The target was hydroxymethylpyrimidine kinase from Dictyoglomus: MPSKTVTKILVIAGFDPSGGAGILLDTKIIHYLGGYAFCIPTCLTVQNTQKVYKTYEINPKYFLKTFEALIKDVDYFDGVKIGALYSKKIIDLIINLIITYELKNIILDPVINPTKGKPLLKKDAFSSLLQLISLCSVITPNIPEAEFLSGIKIKSLDDMEFSLLKIRDKFNIKNIILKGGHLAIGNEVYDLLYTEDKIISFKKEYLKNKHIHGTGCLFSSILTFFLAQNLSIEKAFYETENNFNKFIKKAIKISKGQYVINL

The starting design was a 78-residue minibinder: MGLDDYNEEEKKEIIEGYEEMIKDLKKMIKKYKKKIKKTKKKGKKKKLKRIIKALEHLIKVAKNLIEHFRELIERLKQ

In silico complex, binder last:
Amino acid sequence: MPSKTVTKILVIAGFDPSGGAGILLDTKIIHYLGGYAFCIPTCLTVQNTQKVYKTYEINPKYFLKTFEALIKDVDYFDGVKIGALYSKKIIDLIINLIITYELKNIILDPVINPTKGKPLLKKDAFSSLLQLISLCSVITPNIPEAEFLSGIKIKSLDDMEFSLLKIRDKFNIKNIILKGGHLAIGNEVYDLLYTEDKIISFKKEYLKNKHIHGTGCLFSSILTFFLAQNLSIEKAFYETENNFNKFIKKAIKISKGQYVINL
Amino acid sequence: MGLDDYNEEEKKEIIEGYEEMIKDLKKMIKKYKKKIKKTKKKGKKKKLKRIIKALEHLIKVAKNLIEHFRELIERLKQ
Repeated sequence: MPSKTVTKILVIAGFDPSGGAGILLDTKIIHYLGGYAFCIPTCLTVQNTQKVYKTYEINPKYFLKTFEALIKDVDYFDGVKIGALYSKKIIDLIINLIITYELKNIILDPVINPTKGKPLLKKDAFSSLLQLISLCSVITPNIPEAEFLSGIKIKSLDDMEFSLLKIRDKFNIKNIILKGGHLAIGNEVYDLLYTEDKIISFKKEYLKNKHIHGTGCLFSSILTFFLAQNLSIEKAFYETENNFNKFIKKAIKISKGQYVINL
Repeated sequence: MGLDDYNEEEKKEIIEGYEEMIKDLKKMIKKYKKKIKKTKKKGKKKKLKRIIKALEHLIKVAKNLIEHFRELIERLKQ
């Protein structure tokens, strides 16, 4: 019986040649945790640890044929992690594949902009992203992404909670994890889980100082692994936070730009 | 700059995009309904019905977003 004991995760994200984010990081995290990653790139970036200079879309025909080749060989995925998407055509294709193949446990990191450089989502793709969100099991926006999706300027914990309710109502999505790392409240940062009409917080110390590349991909990859293991969203949230804190401590400076996660 | 901060022309283009998407989704639903009538296997019929439900969900989301952007356009005119 192939694969029944090894968690199979499909990773759909950008190729970051620095290895600090995108499918390279996603793969490292999933394999480190004991899962197995299958990958399809959505875009190729010209980037390093300092910024994104340019983004090239993956050919949609290549994307489709690659997905078909993988699912024919694997039969199913226990979970799907979606990161940087870049183009409308790729998003629309992903939406169609989710529906027709009935993909489950879909985690979206709604990546729009890198830390520095050119956008990772084209403007004409925004409407398709909003449709994709409604099909996801959970989305994991950071503060800027939650502001983008909600239309709320977030300056407080109350604003964070309000933004979750706005996103829920606007996109008809049931599970949202808002990563609060951009907003220090005193010496603390809060990540919030919205699920089943309740909000659960995870408090952690604000770590001003290091600019660590790939923290969004790190969080969403860990979360995808635990959800693909069939943990409840609540338990997966706590496991993700605990593991995230361990991996962040492994960040190194290997170049002139941001720190990167080293496993 | 969030989605709500788009200018009036951009919001109208988004609405038109969702209206076109709804038309395409309805055509797909009609095709799947015809396929159900020709399908004899219960398992395949159930899968086709689940696909139709997912397409109907996307129509609902698109309609909610159209309403949202129409309300924002109205606010711009005050």

The site on the target combined hydrophobic residues (I99, F126, L130, L135, F148) with polar and charged ones (T100, E102, K123, S127, Q131, S134, K170). The binder met it with an N-terminal loop and two helices. All structures and binding effects were computed rather than measured, and may be mistaken. Mutations always refer to the binder.

## Round 1: K47->T

K47->T was predicted to diminish binding greatly. In helix 2, K47 had hydrogen-bonded to the backbone of target T100. Threonine may be too short to reach it, although the variant could not be placed reliably on the target. The starting design remained the running best.

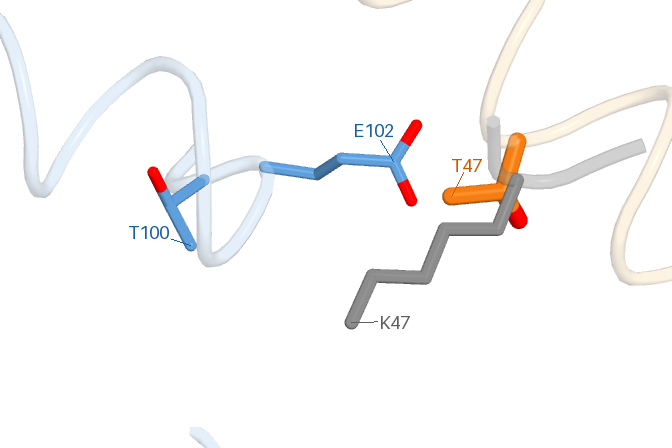
K47->T beside target T100 and E102, with the old side chain gray, the new one orange and target residues blue. Here and below, any dashes link polar atoms that lie close in one sampled model; some don't hold up in repeat predictions, and the text doesn't count them.

## Round 2: Y6->F + L65->V

The Y6->F + L65->V variant was modelled to associate less readily than the running best and was dropped. Loop residue Y6 had rested against target K123 and F126, whereas F6 kept only F126. In helix 2, L65 had touched target L130 and K170, but the shorter valine found no steady partner. Either loss of packing could have been responsible.

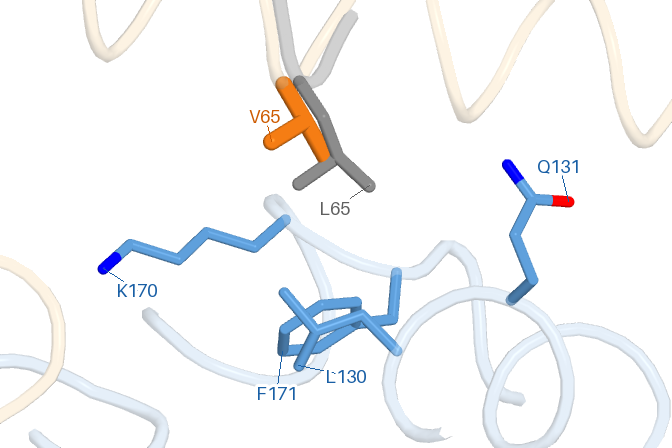
L65->V with target L130, Q131, K170 and F171.

## Round 3: G17->D

Against the running best, G17->D lost heavily on predicted binding and was discarded. G17, in helix 1, had no stable contact with the target, and the variant gave no reliable bound structure, so the contacts offered no explanation.

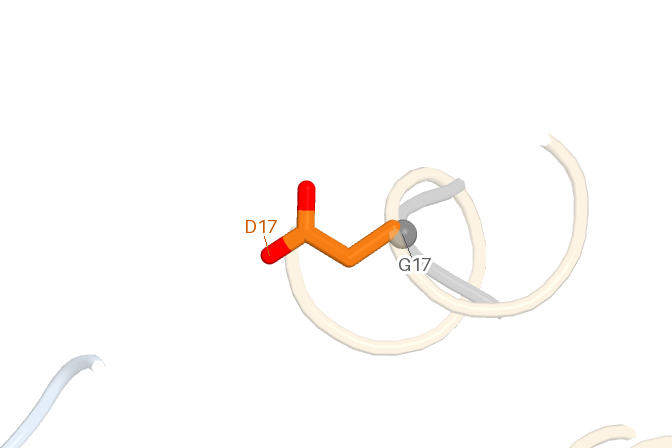
G17->D laid onto the earlier design's pose, with no target residue near enough to draw.

## Round 4: H68->F

Following H68->F, computed binding was enhanced, and the mutation was carried forward. Both rings at this helix 2 position lay against target K170, and the less polar phenylalanine may better suit the hydrocarbon part of that lysine. The gain came despite the loss of the salt bridge from binder D4 to target K170, and of packing by binder L3 and Y18 against target L130 and Q131, respectively.

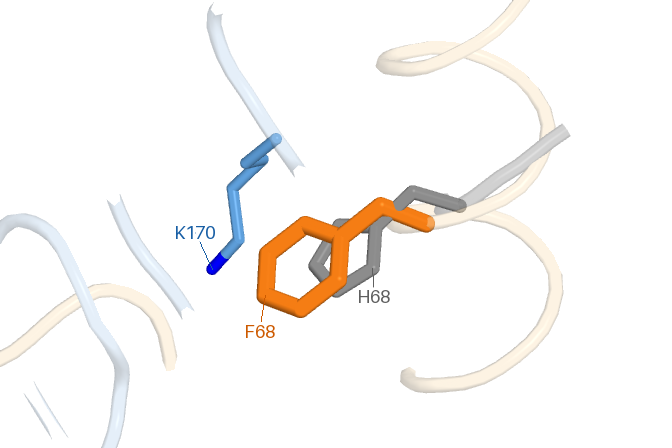
H68->F beside target K170.

## Round 5: G2->M + Y6->Q

With G2->M + Y6->Q in the loop, the prediction was severe impairment, and neither was kept. G2 had only grazed target F148, while M2 reached target E147, G151, I152 and K153. However, Y6 had packed against target K123, F126 and F148, and Q6 merely brushed F126. The lost aromatic packing plausibly outweighed the methionine's new contacts, though the mutations were not tested separately.

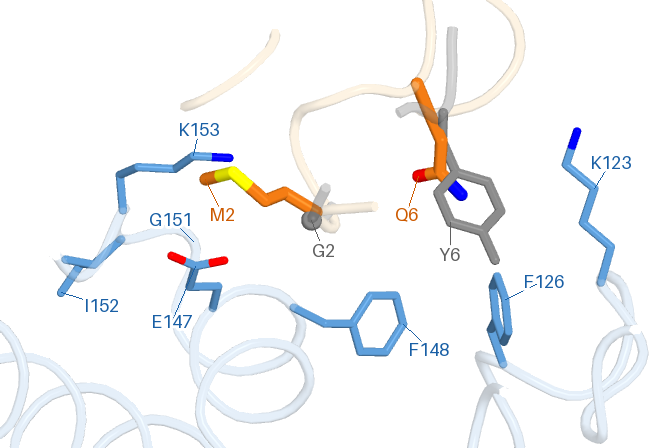
G2->M + Y6->Q with target residues including K123, F126, F148 and I152.

## Round 6: G2->H + M21->Y

Carrying G2->H + M21->Y, the binder was expected to bind more readily and became the running best. H2, like glycine, only skimmed target F148, and Y21 in helix 1 took over the methionine's packing against target Q131. Elsewhere, binder M1 gained a backbone hydrogen bond to target N113 and contact with target L121, while binder N64 bonded to the backbone of target D169. The benefit may therefore have been indirect, and could not be assigned to either mutation.

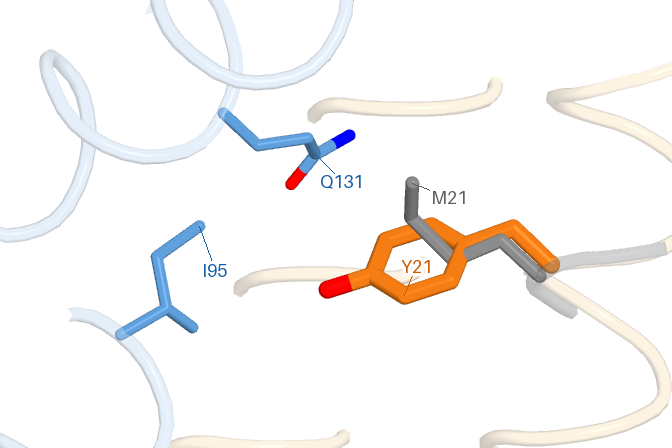
M21->Y with target I95 and Q131.

## Round 7: L3->M

L3->M diminished predicted binding and was not retained. In the loop, L3 had contacted both F126 and F148 of the target, but M3 met only F126. Binder V61 also lost target F171, and binder N64 lost its hydrogen bonds to the target backbone at D169 and K170. Branched leucine may fit the two aromatic rings better than flexible methionine.

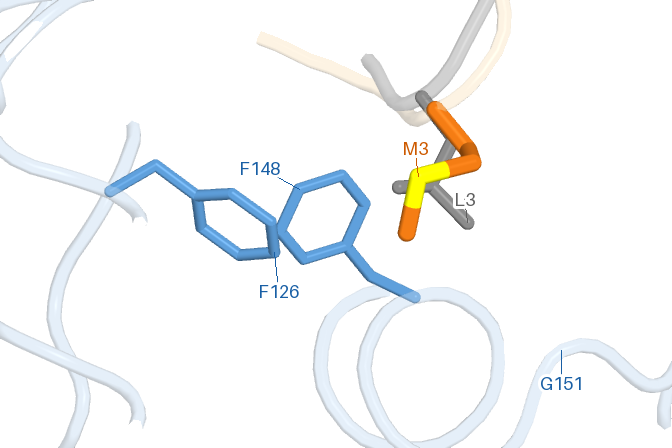
L3->M with target F126, F148 and G151.

## Round 8: N7->S

The N7->S variant was modelled to associate about as readily as the running best, which stayed in place. Neither side chain at this loop position engaged the target steadily, consistent with a neutral exchange of small polar residues.

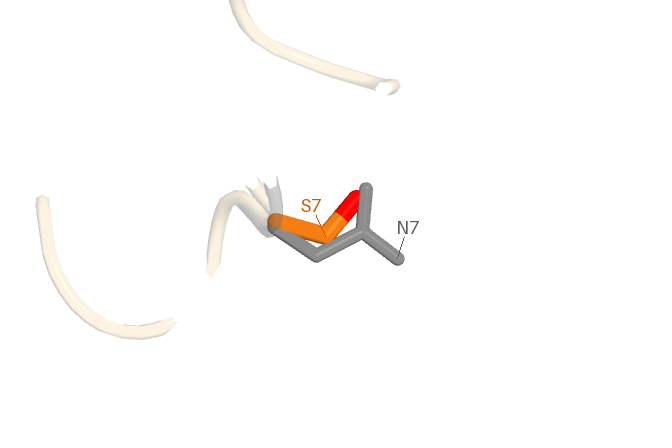
N7->S, with no target residue close enough to show.

## Round 9: D4->E + L25->F

D4->E + L25->F lost by a wide margin on computed binding and was set aside. Loop position 4 had no lasting target contact with either acid. In helix 1, F25 lightly touched target Q131, where L25 had had no partner. Binder Y21 gained hydrogen bonds to target D92 and S128, but binder H57 lost one to target S134, and binder N64 lost its bonds to the target backbone. The bulkier ring may have disturbed the seating of the helices, although its effect was not isolated.

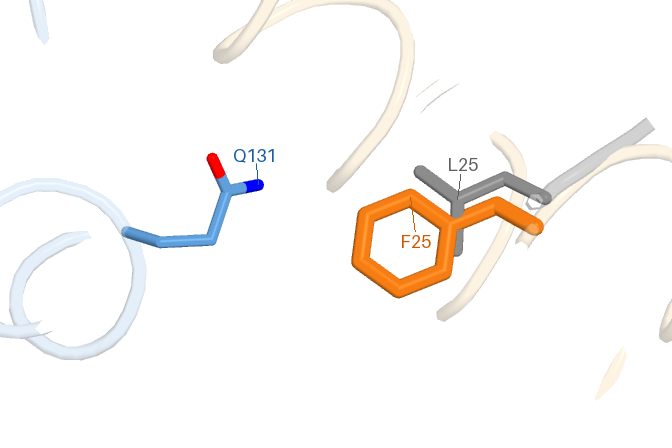
L25->F beside target Q131.

## Round 10: H57->T

Following H57->T, predicted binding was essentially unaltered, and histidine was retained. In helix 2, H57 had hydrogen-bonded to the backbone and side chain of target S134 and packed against target S134 and N172. T57 made only glancing contact with both, suggesting that those hydrogen bonds contributed little net benefit.

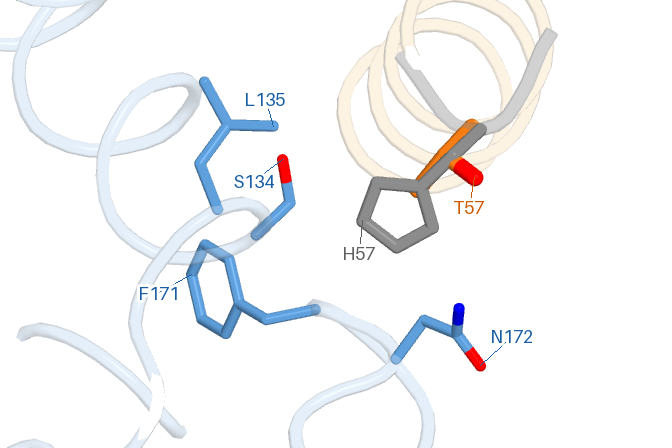
H57->T with target S134, L135, F171 and N172.

## Round 11: G17->D + L48->N

For G17->D + L48->N, the computed verdict was no appreciable change, and the pair was not adopted. Position 48 in helix 2 had no steady target contact before or after. The binder shifted, and D17, unlike glycine, reached target K123 and formed a salt bridge. Binder H2 and Y21 added contacts, while binder M1 lost target I112, N113 and L121. These gains and losses may have cancelled.

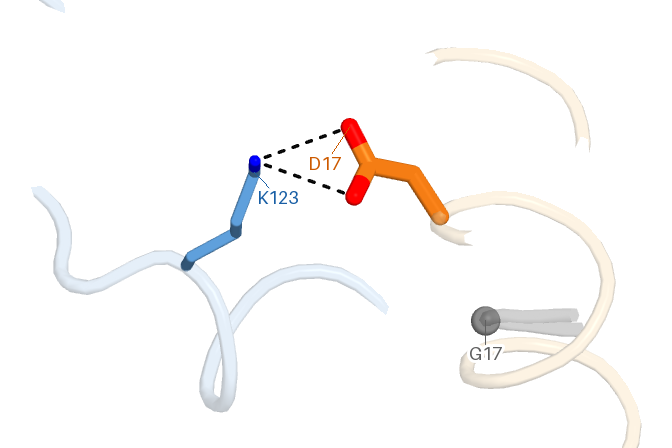
G17->D beside target K123, with the old binder laid onto the new pose.

## Round 12: K47->R + K63->R

With K47->R + K63->R, the binder was expected to bind much as before, so the running best stood. R47 preserved the hydrogen bond to the backbone of target T100 and formed a salt bridge with target E102, which lysine had packed against. Position 63, also in helix 2, remained without a steady partner, and binder N64 lost its bond to target D169. Arginine, also long and positive, appeared an adequate substitute.

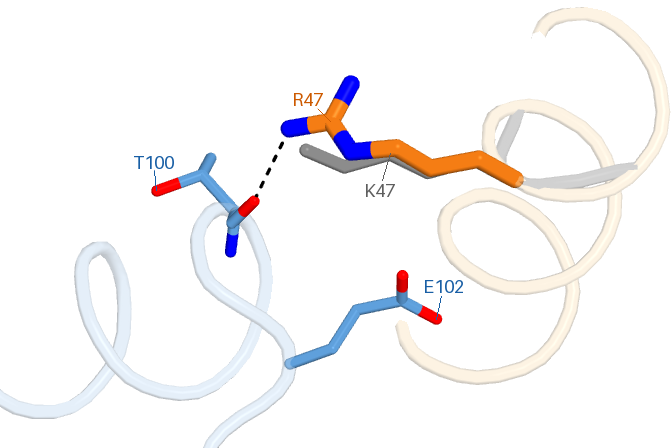
K47->R with target T100 and E102.

## Round 13: Y18->R + K47->H

Y18->R + K47->H diminished modelled binding and was dropped. In helix 1, Y18 had bonded to the backbone of target S127 and packed against target S127 and Q131. R18 hydrogen-bonded to both but brought its positive charge near target K88. H47 kept the bond to target T100 and added one to target E102. Charge repulsion may have contributed, as may the loss of binder N64's bonds to the target backbone.

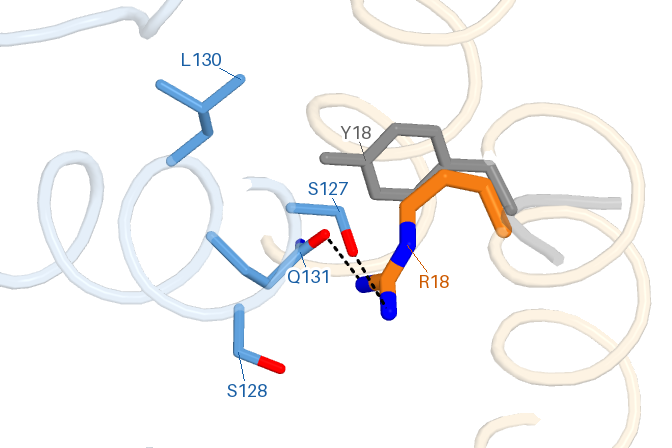
Y18->R with target S127, S128, L130 and Q131.

## Round 14: K47->Y + R75->E

The K47->Y + R75->E variant was predicted to associate less readily and was not kept. Y47 preserved the lysine's contacts with target T100 and E102. Near the end of helix 2, R75 had hydrogen-bonded to the backbone of target G151, a bond that glutamate cannot donate. Binder N64 and L65 also lost contacts with target K170. This pointed toward position 75, without excluding a cost from removing the charge at 47.

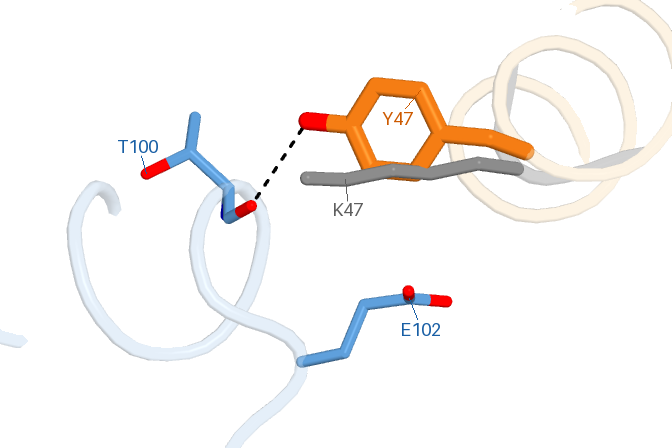
K47->Y with target T100 and E102.

## Round 15: G17->D

Against the running best, G17->D alone lost on predicted binding and was discarded. Neither residue held a steady target contact, leaving the loss unexplained. The salt bridge to target K123 had appeared only alongside L48->N, in the shifted pose.

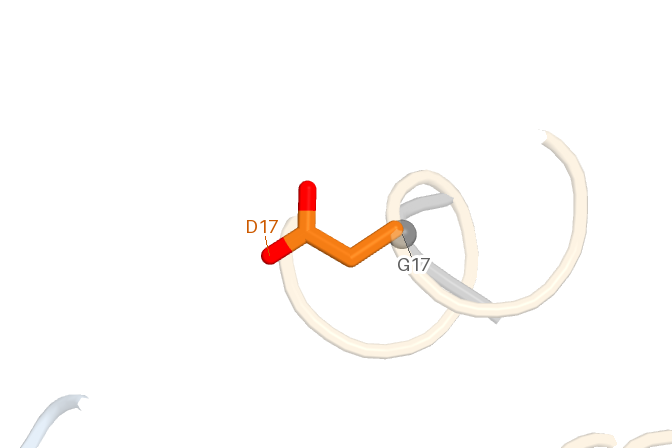
G17->D, with no target residue within drawing distance.

## The resulting design

The overall best came from round 6 and carried G2->H + M21->Y + H68->F. It was predicted to bind far better than the starting design, with a confidently modelled interface.

Its sequence was: MHLDDYNEEEKKEIIEGYEEYIKDLKKMIKKYKKKIKKTKKKGKKKKLKRIIKALEHLIKVAKNLIEFFRELIERLKQ

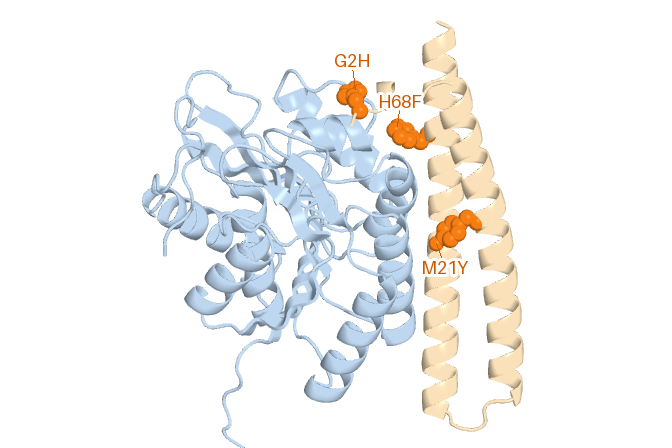
The whole final complex, with the target pale blue, the binder pale orange and side chains that differ from the start as orange spheres.

## What the target wants from a binder

The predictions favored large hydrophobic side chains at the center of the site: binder L3 and Y6 against target F126, and binder L65 and F68 against target K170. F68 was the only gain isolated to one mutation, while H2 and Y21 were favored as a pair. Around these, the preferred design used binder Y18, K47, N64 and R75 to hydrogen-bond to the target backbone. A long, positive side chain appeared to suit position 47, whereas positions 7 and 57 tolerated smaller polar residues.

The predictions disfavored threonine at 47, methionine at 3 and aspartate alone at 17. Less certainly, because these came in pairs, they argued against replacing Y6, shortening L65, enlarging L25, reversing the charge of R75, or placing a positive residue at 18 near target K88.